# Substitutions in a minibinder against a bacterial phage-related protein

The target is a phage-related protein from bacteria.

Target sequence: MKPLRFLGDSLTRLREFDTDTKQDAGYQLDKVQHGEQPDDFKPMPSIGKGVEEIRIWDESGTYRVIYTARLADAVYVLHAFQKKTQATAKRDIDLAKARFAELMRSK

Starting binder sequence: MAKITISKNGKVLDSESVKDKGIEVVGVEEMEPGEAYELKIKFKGKIIPFWAYLEPNEEVKELEYEEVLSYLEKRLSR

Predicted structure:
């Protein structure tokens, strides 16, 4: 399976999820590392080709983990956040875009 | 690699004691050195990933048996 690499503070953000959600994020990322799809995900072409969002539903809210598995060397976690409203926050999308652009420049 | 143990009532369980209780750790992977480790746990015939998240300066992570069991059972029911 592919290793994980957490860009910027993405692991710190993931650790801020509640206990069950944090475990669920690890479970879904493990599936991606083995070449499987998450149980609930959405392609994110606005961020970049091959970028996807894991969607985790919980009593405390909805959580997102933005990642890409398009590179052969690792699964890259770009950002993790709790969605507080129905609209995805522009700040979270822009951060993932910046990290993806930097990642692609390094390759 | 950080050391990850499973404890019950403040007592660290060795691998045989944990296995006798129906939880077998069959692998550990370093997801982020010093911060996150994934245990591959065999439980009721399935391999279920369970993540151990370490705080800064934490060299030994002690997982509570009942918390691990509770999550494994919850994962199987989903």
């Amino acid at each position: 399976m592919k290793p994980l690499r957490f860009l910027g503070d993405s692991l710190t953000r993931l650790r801020e999820f509640d206990t069950d959600t944090k475990q669920d994020a690890g479970y879904q990322l493990d599936k991606v590392q083995h070449g499987e799809q998450p149980d609930d995900f959405k392609p994110m072409p606005s961020i970049g080709k091959g970028v996807e969002e894991i969607r985790i539903w919980d009593e405390s809210g909805t959580y997102r983990v933005i990642y890409t598995a398009r590179l052969a060397d690792a699964v890259y976690v770009l950002h993790a956040f709790q969605k507080k409203t129905q609209a995805t926050a522009k700040r979270d999308i822009d951060l993932a875009k910046a990290r993806f652009a930097e990642l692609m420049r390094s390759k | 690699m950080a050391k990850i143990t499973i404890s019950k009532n403040g007592k660290v369980l060795d691998s045989e004691s944990v296995k006798d209780k129906g939880i077998e750790v069959v692998g550990v992977e370093e997801m982020e050195p010093g911060e996150a480790y994934e245990l591959k746990i065999k439980f009721k015939g399935k391999i279920i990933p369970f993540w151990a998240y370490l705080e800064p300066n934490e060299e030994v992570k002690e997982l509570e048996y009942e918390e691990v069991l509770s999550y494994l059972e919850k994962r199987l029911s989903r």

All structures and outcomes here are computed predictions, and none has been confirmed by experiment.

## L54Y and R75E

What L54Y and R75E do, basically, is sharply reduce predicted binding. In the starting binder, the L54 backbone hydrogen-bonds to target R15, while R75, on the second helix, forms a salt bridge with target D24 and rests against target Y27. The variant cannot be placed reliably. Glutamate may be repelled by target D24, though either substitution could be responsible.

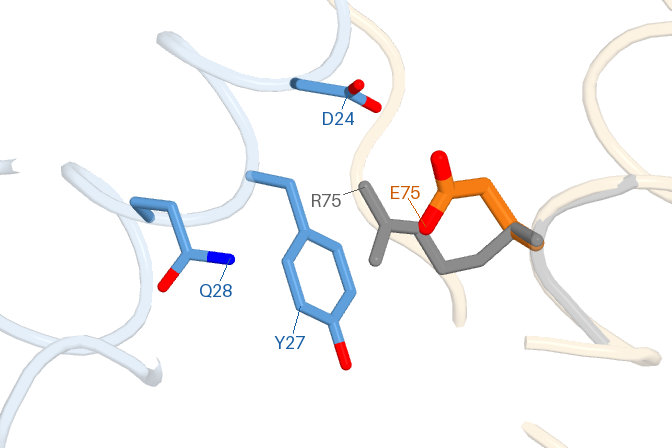
R75E laid onto the earlier pose near target D24, Y27 and Q28, with the old side chain gray, the new one orange and target residues blue. Dashes in these pictures mark polar contacts in a single prediction; the text goes by what most predictions agree on, which may be fewer bonds.

## F50H and R75L

According to the prediction, F50H and R75L make the binder far worse at holding the target. Binder F50, on the fourth strand, lies against target Q23. Histidine makes that ring smaller and more polar, while leucine removes the charge facing target D24. No dependable bound structure emerges to show which matters more.

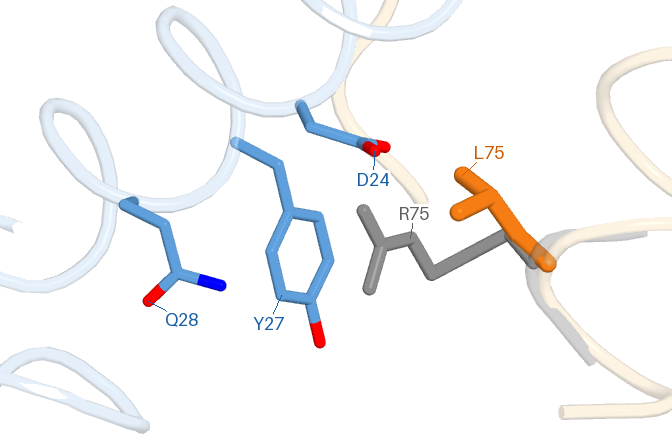
R75L laid onto the earlier pose, beside target D24, Y27 and Q28.

## E35N and L54V

Incorporating E35N and L54V is expected to reduce affinity greatly. Both original residues hydrogen-bond to target R15 through their backbones, and binder E35 also touches target L11. Asparagine and valine could in principle keep those bonds, and the variant's placement is uncertain, so the contacts leave this loss unexplained.

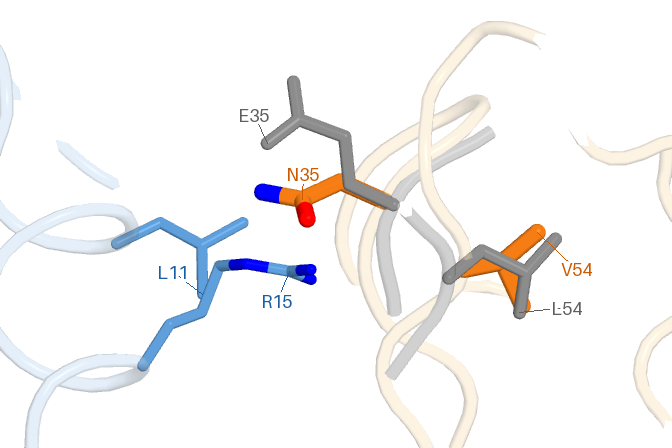
E35N and L54V laid onto the earlier pose, near target L11 and R15.

## E38T and Y53K

E38T and Y53K together cause a large fall in predicted binding. Binder E38 sits near the like-charged target D30. Binder Y53 nestles against target L14, R15 and K22, hydrogen-bonding to the backbone of the last. The new contacts are unresolved, but lysine plausibly suits this site poorly, replacing a broad ring with a positive charge among basic neighbors.

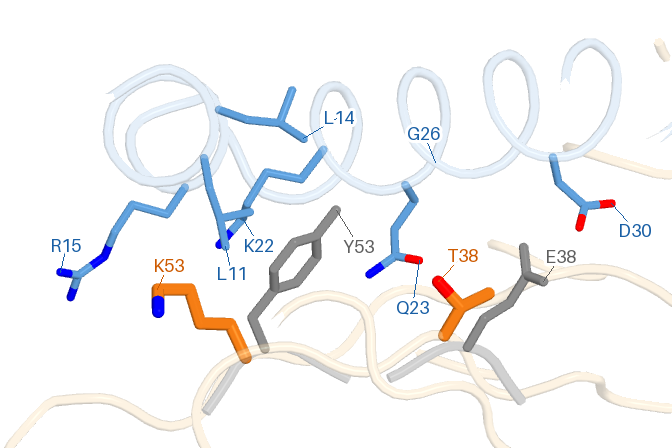
Y53K and E38T, with target L14, R15, K22 and D30 among the surrounding residues.

## A36W and F50Y

The prediction has A36W and F50Y making the binder much worse at holding the target. Binder A36, on the third strand, only grazes target L11, and tryptophan may be too bulky there. F50Y adds a hydroxyl to the ring beside target Q23. Without a reliable pose, crowding remains a guess. The starting design is still the running best.

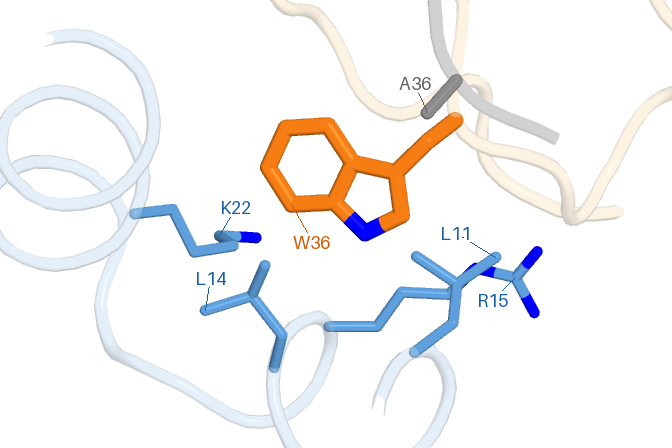
A36W beside target L11, L14, R15 and K22.

## M31L and E38K

Incorporating M31L and E38K is predicted to boost affinity greatly. On the binder's third strand, E38 holds a negative charge near target D30, whereas K38 forms a salt bridge with it and hydrogen-bonds to target Q33. Binder L31, like the methionine it replaces, only brushes target L4 and F6.

Nearby, binder E29 trades target M1 for a hydrogen bond to target Q33, and binder W51 reaches target L29. Binder K40 gives up its own bridge to target D30. Turning repulsion into attraction is the likeliest reason for the gain, although neither substitution is tested alone. Both are carried forward in the new running best.

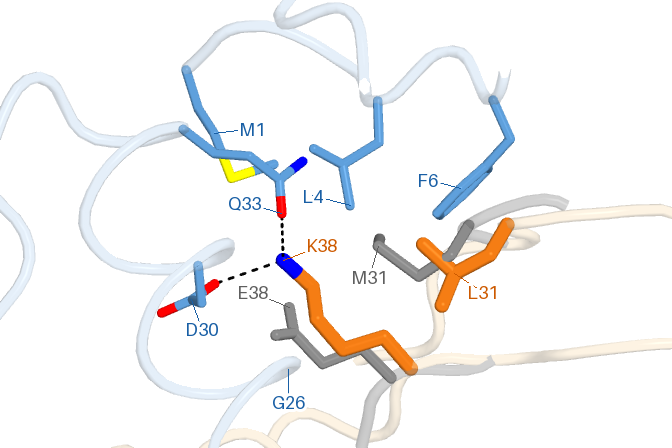
E38K and M31L near target L4, F6, D30 and Q33.

## W51Y and R75E

What W51Y and R75E do is cut predicted binding steeply. Binder W51, on the fourth strand, fits against target L4, F6, L14, G26 and L29. Tyrosine keeps the backbone bond to target Q23 and both touches and hydrogen-bonds to target G26, but loses the hydrophobic side chains. Binder E75 cannot bridge to target D24 and scarcely reaches target Y27. Both losses may contribute.

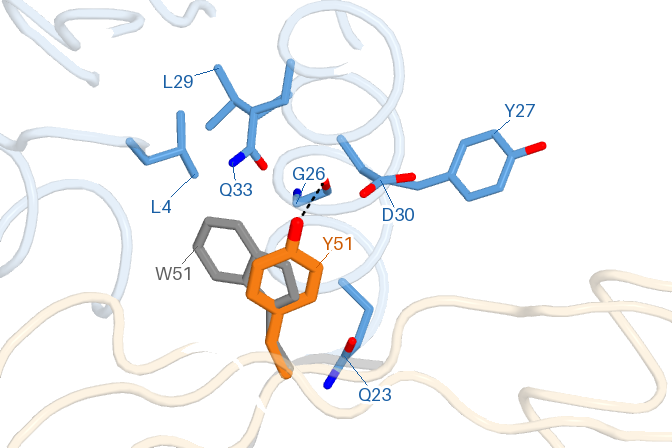
W51Y among target L4, Q23, G26 and L29.

## F50Y and Y53F

According to the prediction, F50Y and Y53F make the binder better at holding the target. Binder Y50 stays against target Q23. Binder F53, lacking the hydroxyl, keeps target R15 and K22 and meets target L11 in place of L14, so a less polar ring may suit this partly hydrophobic patch. Elsewhere, binder Y71 gains hydrogen bonds to target D24, while binder W51 loses target L4.

Both substitutions join the running best. That Y50 is accepted here points to A36W as the likelier problem in their earlier pairing.

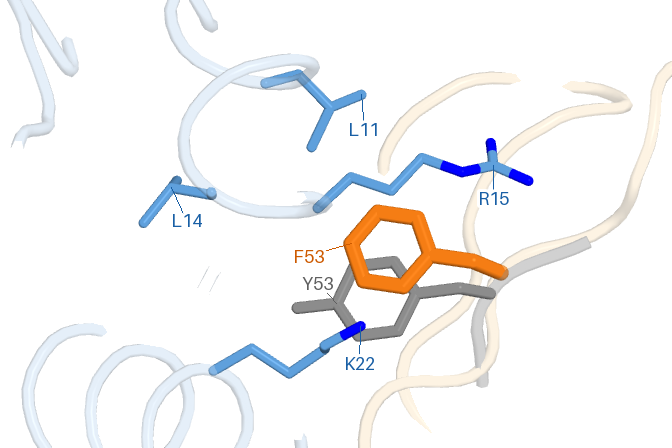
Y53F beside target L11, L14, R15 and K22.

## L31K and E35Q

Incorporating L31K and E35Q is expected to lower affinity severely. Both positions go from glancing to closer contact: binder K31 meets target M1 and bridges to target D30, and binder Q35 touches target L11. However, the binder shifts, and its E29 and K38 lose their hydrogen bonds to target Q33. The new salt bridge may come at the expense of a better arrangement.

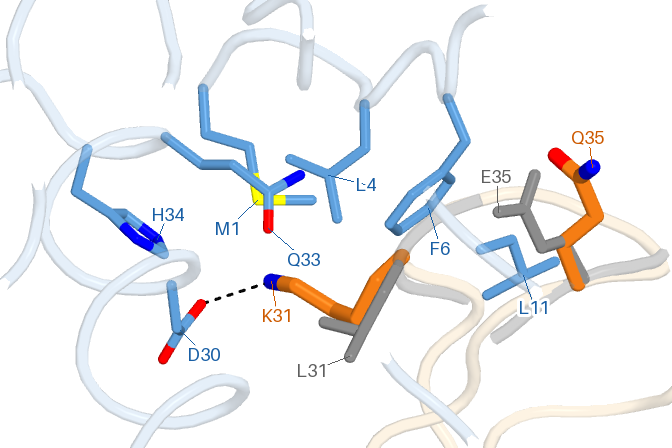
L31K and E35Q near target M1, L11, D30 and Q33, with the old binder laid onto the new pose.

## Y71F and R75M

Y71F and R75M basically leave predicted binding as it was. Binder F71 still leans on target Q23 but loses tyrosine's hydrogen bonds to target Q23 and D24. Binder M75 keeps target Y27 without the bridge to target D24. These polar links appear dispensable, though a new bridge from binder R78 to target D39 may compensate. Neither substitution is kept.

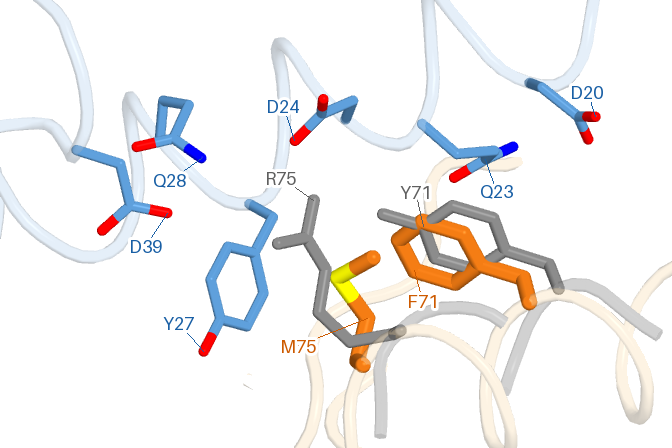
Y71F and R75M facing target Q23, D24, Y27 and D39.

## P49L and W51M

As modelled, P49L and W51M make the binder far worse at holding the target. Binder P49 touches target Y27 and D30, and leucine retains only the latter. Binder M51 keeps target G26 and the backbone bond to target Q23 but loses target F6, L14 and L29. Thinner packing along the fourth strand may explain the drop, though the two effects cannot be separated here.

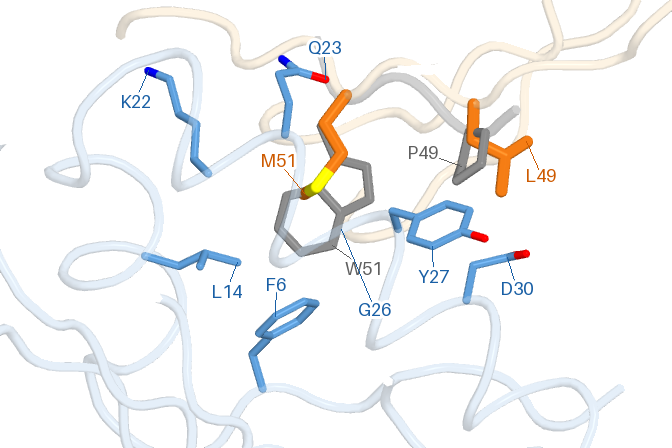
W51M and P49L near target F6, L14, G26, Y27 and D30.

## T5I and Y50F

Incorporating T5I and Y50F is not expected to alter affinity appreciably. Binder position 5, on the first strand, makes no lasting target contact with either side chain, and either ring at binder position 50 rests on target Q23. Since undoing F50Y costs so little, Y53F probably supplies the earlier gain. The running best stays as it is.

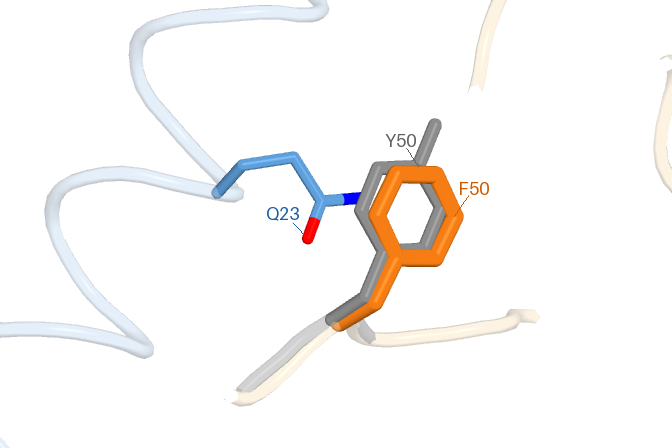
Y50F beside target Q23.

## K38F and R75Y

What K38F and R75Y do is weaken computed binding drastically. Binder F38 finds target L4 and G26 but forfeits lysine's links to target D30 and Q33, and binder E29 now sits close to the like charge of target D30. Binder Y75 touches and hydrogen-bonds to target Y27 but loses the bridge to target D24. Removing the positive partner of target D30 is a plausible cause.

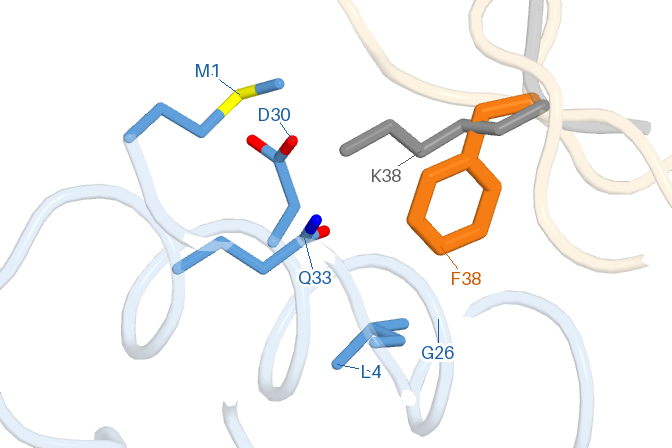
K38F near target L4, G26, D30 and Q33.

## E29K and R75K

According to the prediction, E29K and R75K make the binder worse at holding the target. On the second strand, binder K29 loses glutamate's hydrogen bond to target Q33 and merely skims target M1. Binder K75 preserves the contacts with target D24 and Y27, yet binder Y71 and R78 both let go of target D24. Either region could account for the decline.

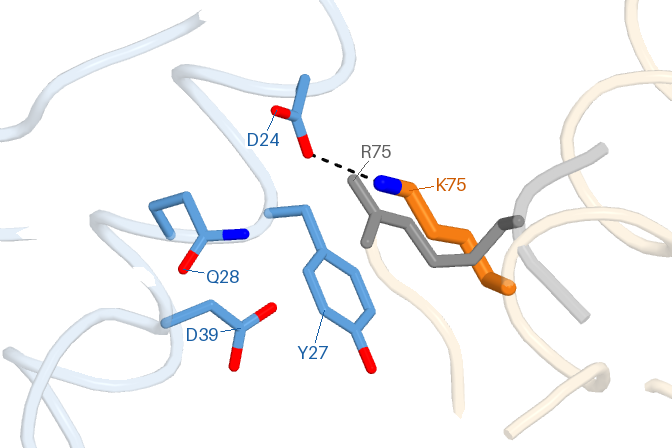
R75K beside target D24, Y27, Q28 and D39.

## Y50F and W51F

Incorporating Y50F and W51F is predicted to reduce affinity by a wide margin. Binder F50 still meets target Q23. Binder F51 keeps its backbone bond to that residue and touches target G26, but no longer reaches target F6, L14 or L29. Because Y50F is about neutral alongside T5I, the smaller ring at position 51 is the likelier cause.

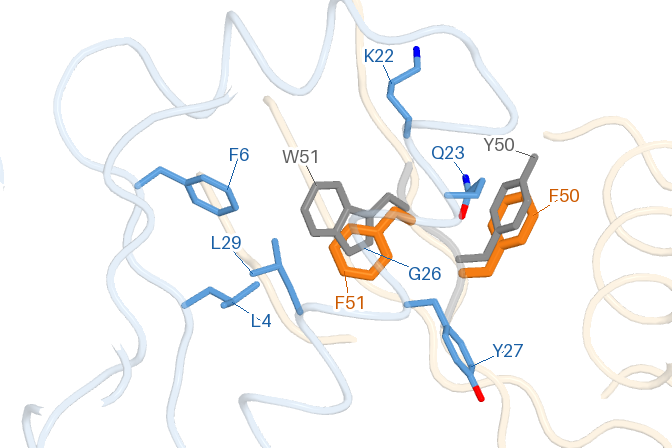
W51F and Y50F near target F6, Q23, G26 and L29.

## Y50F and W51Y

The effect of Y50F with W51Y is a steep loss of predicted binding. Binder F50 again keeps target Q23. Binder Y51 adds a hydrogen bond to the backbone of target G26 while losing target F6, L14 and L29. That bond apparently cannot make tyrosine a stand-in for tryptophan, even with binder R75 in place.

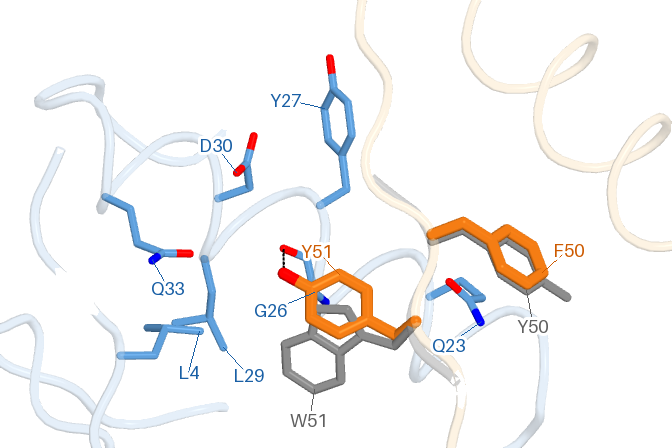
W51Y and Y50F near target Q23, G26, Y27 and L29.

## W51M and R75M

In the prediction, W51M and R75M make the binder neither clearly better nor worse at holding the target. Binder M51 lies against target Q23 and G26, without tryptophan's hydrophobic partners, and binder M75 keeps target Y27 but not D24. Meanwhile, binder L31 settles onto target L4 and F6, and binder E29 bonds to the backbone of target L4.

Flexible methionine may permit a compensating adjustment, but binder L31 makes the same gains with Y50F and W51Y, so the contacts do not fully explain this tolerance. The result also casts suspicion on P49L in the earlier methionine variant. The running best is unchanged.

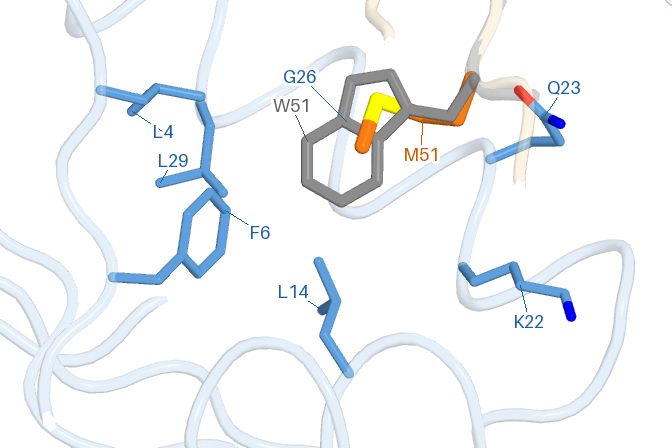
W51M among target L4, F6, L14, Q23, G26 and L29.

## T5V and W51F

Incorporating T5V and W51F is expected to reduce affinity. Binder position 5 still has no stable contact, while binder F51 again keeps target Q23 and G26 but loses target F6, L14 and L29. This comes close to isolating W51F and suggests that its rigid, smaller ring fits poorly. The contacts do not settle why the loss is milder than with Y50F.

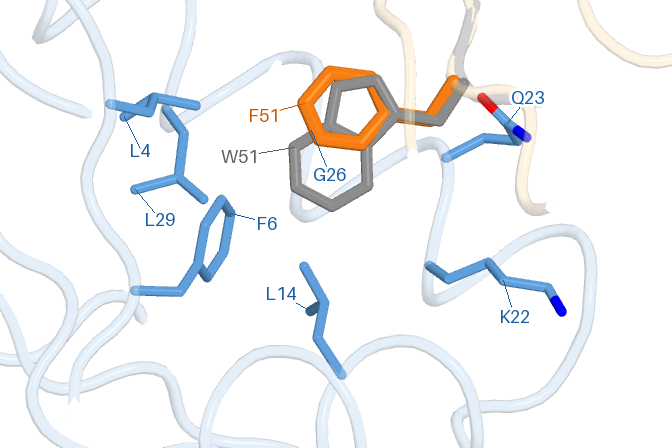
W51F near target F6, L14, G26 and L29.

## L54R and R78E

What L54R and R78E do, basically, is lower predicted binding. Binder R54 keeps the backbone bond to target R15 but brings a like charge near it. At the binder's tail, E78 loses arginine's bridge to target D24 and finds no steady partner, and binder K74 switches from target D20 to D24. Either charge change could be unfavorable, and neither is kept.

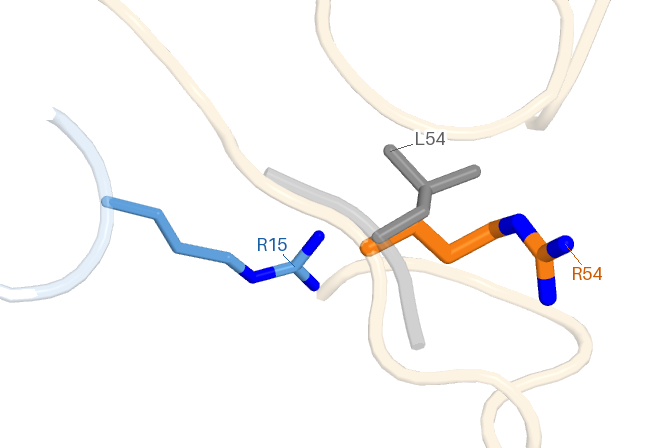
L54R beside target R15.

## The best design and what the target favors

The best design overall carries M31L, E38K, F50Y and Y53F. It is predicted to bind far better than the start, with a confidently modelled interface.

Final binder sequence: MAKITISKNGKVLDSESVKDKGIEVVGVEELEPGEAYKLKIKFKGKIIPYWAFLEPNEEVKELEYEEVLSYLEKRLSR

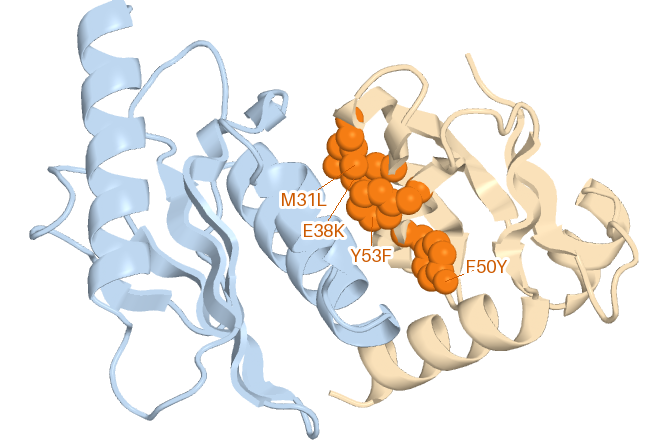
The whole final complex, with the target pale blue, the binder pale orange and side chains that differ from the start as orange spheres.

The predictions favor an interface centered on the binder's fourth strand: P49 against target Y27 and D30, phenylalanine or tyrosine at position 50 against target Q23, W51 reaching target F6, L14 and L29, and F53 against target L11, R15 and K22. Phenylalanine and tyrosine fare poorly at position 51, and methionine is tolerated in only one pairing.

Around that strand, they favor complementary polar groups: binder K38 facing target D30 and Q33, binder E29 bonding to target Q33, binder E55 facing target R15, and binder K74 and R78 facing target D20 and D24. Binder position 75 accepts arginine or methionine against target Y27, and position 71 appears to accept tyrosine or phenylalanine.

The predictions disfavor acidic residues at binder positions 38, 75 and 78, lysine at 29, 31 or 53, great bulk at 36, and replacing P49 or L54. Each of these warnings rests on paired substitutions, so each remains an inference.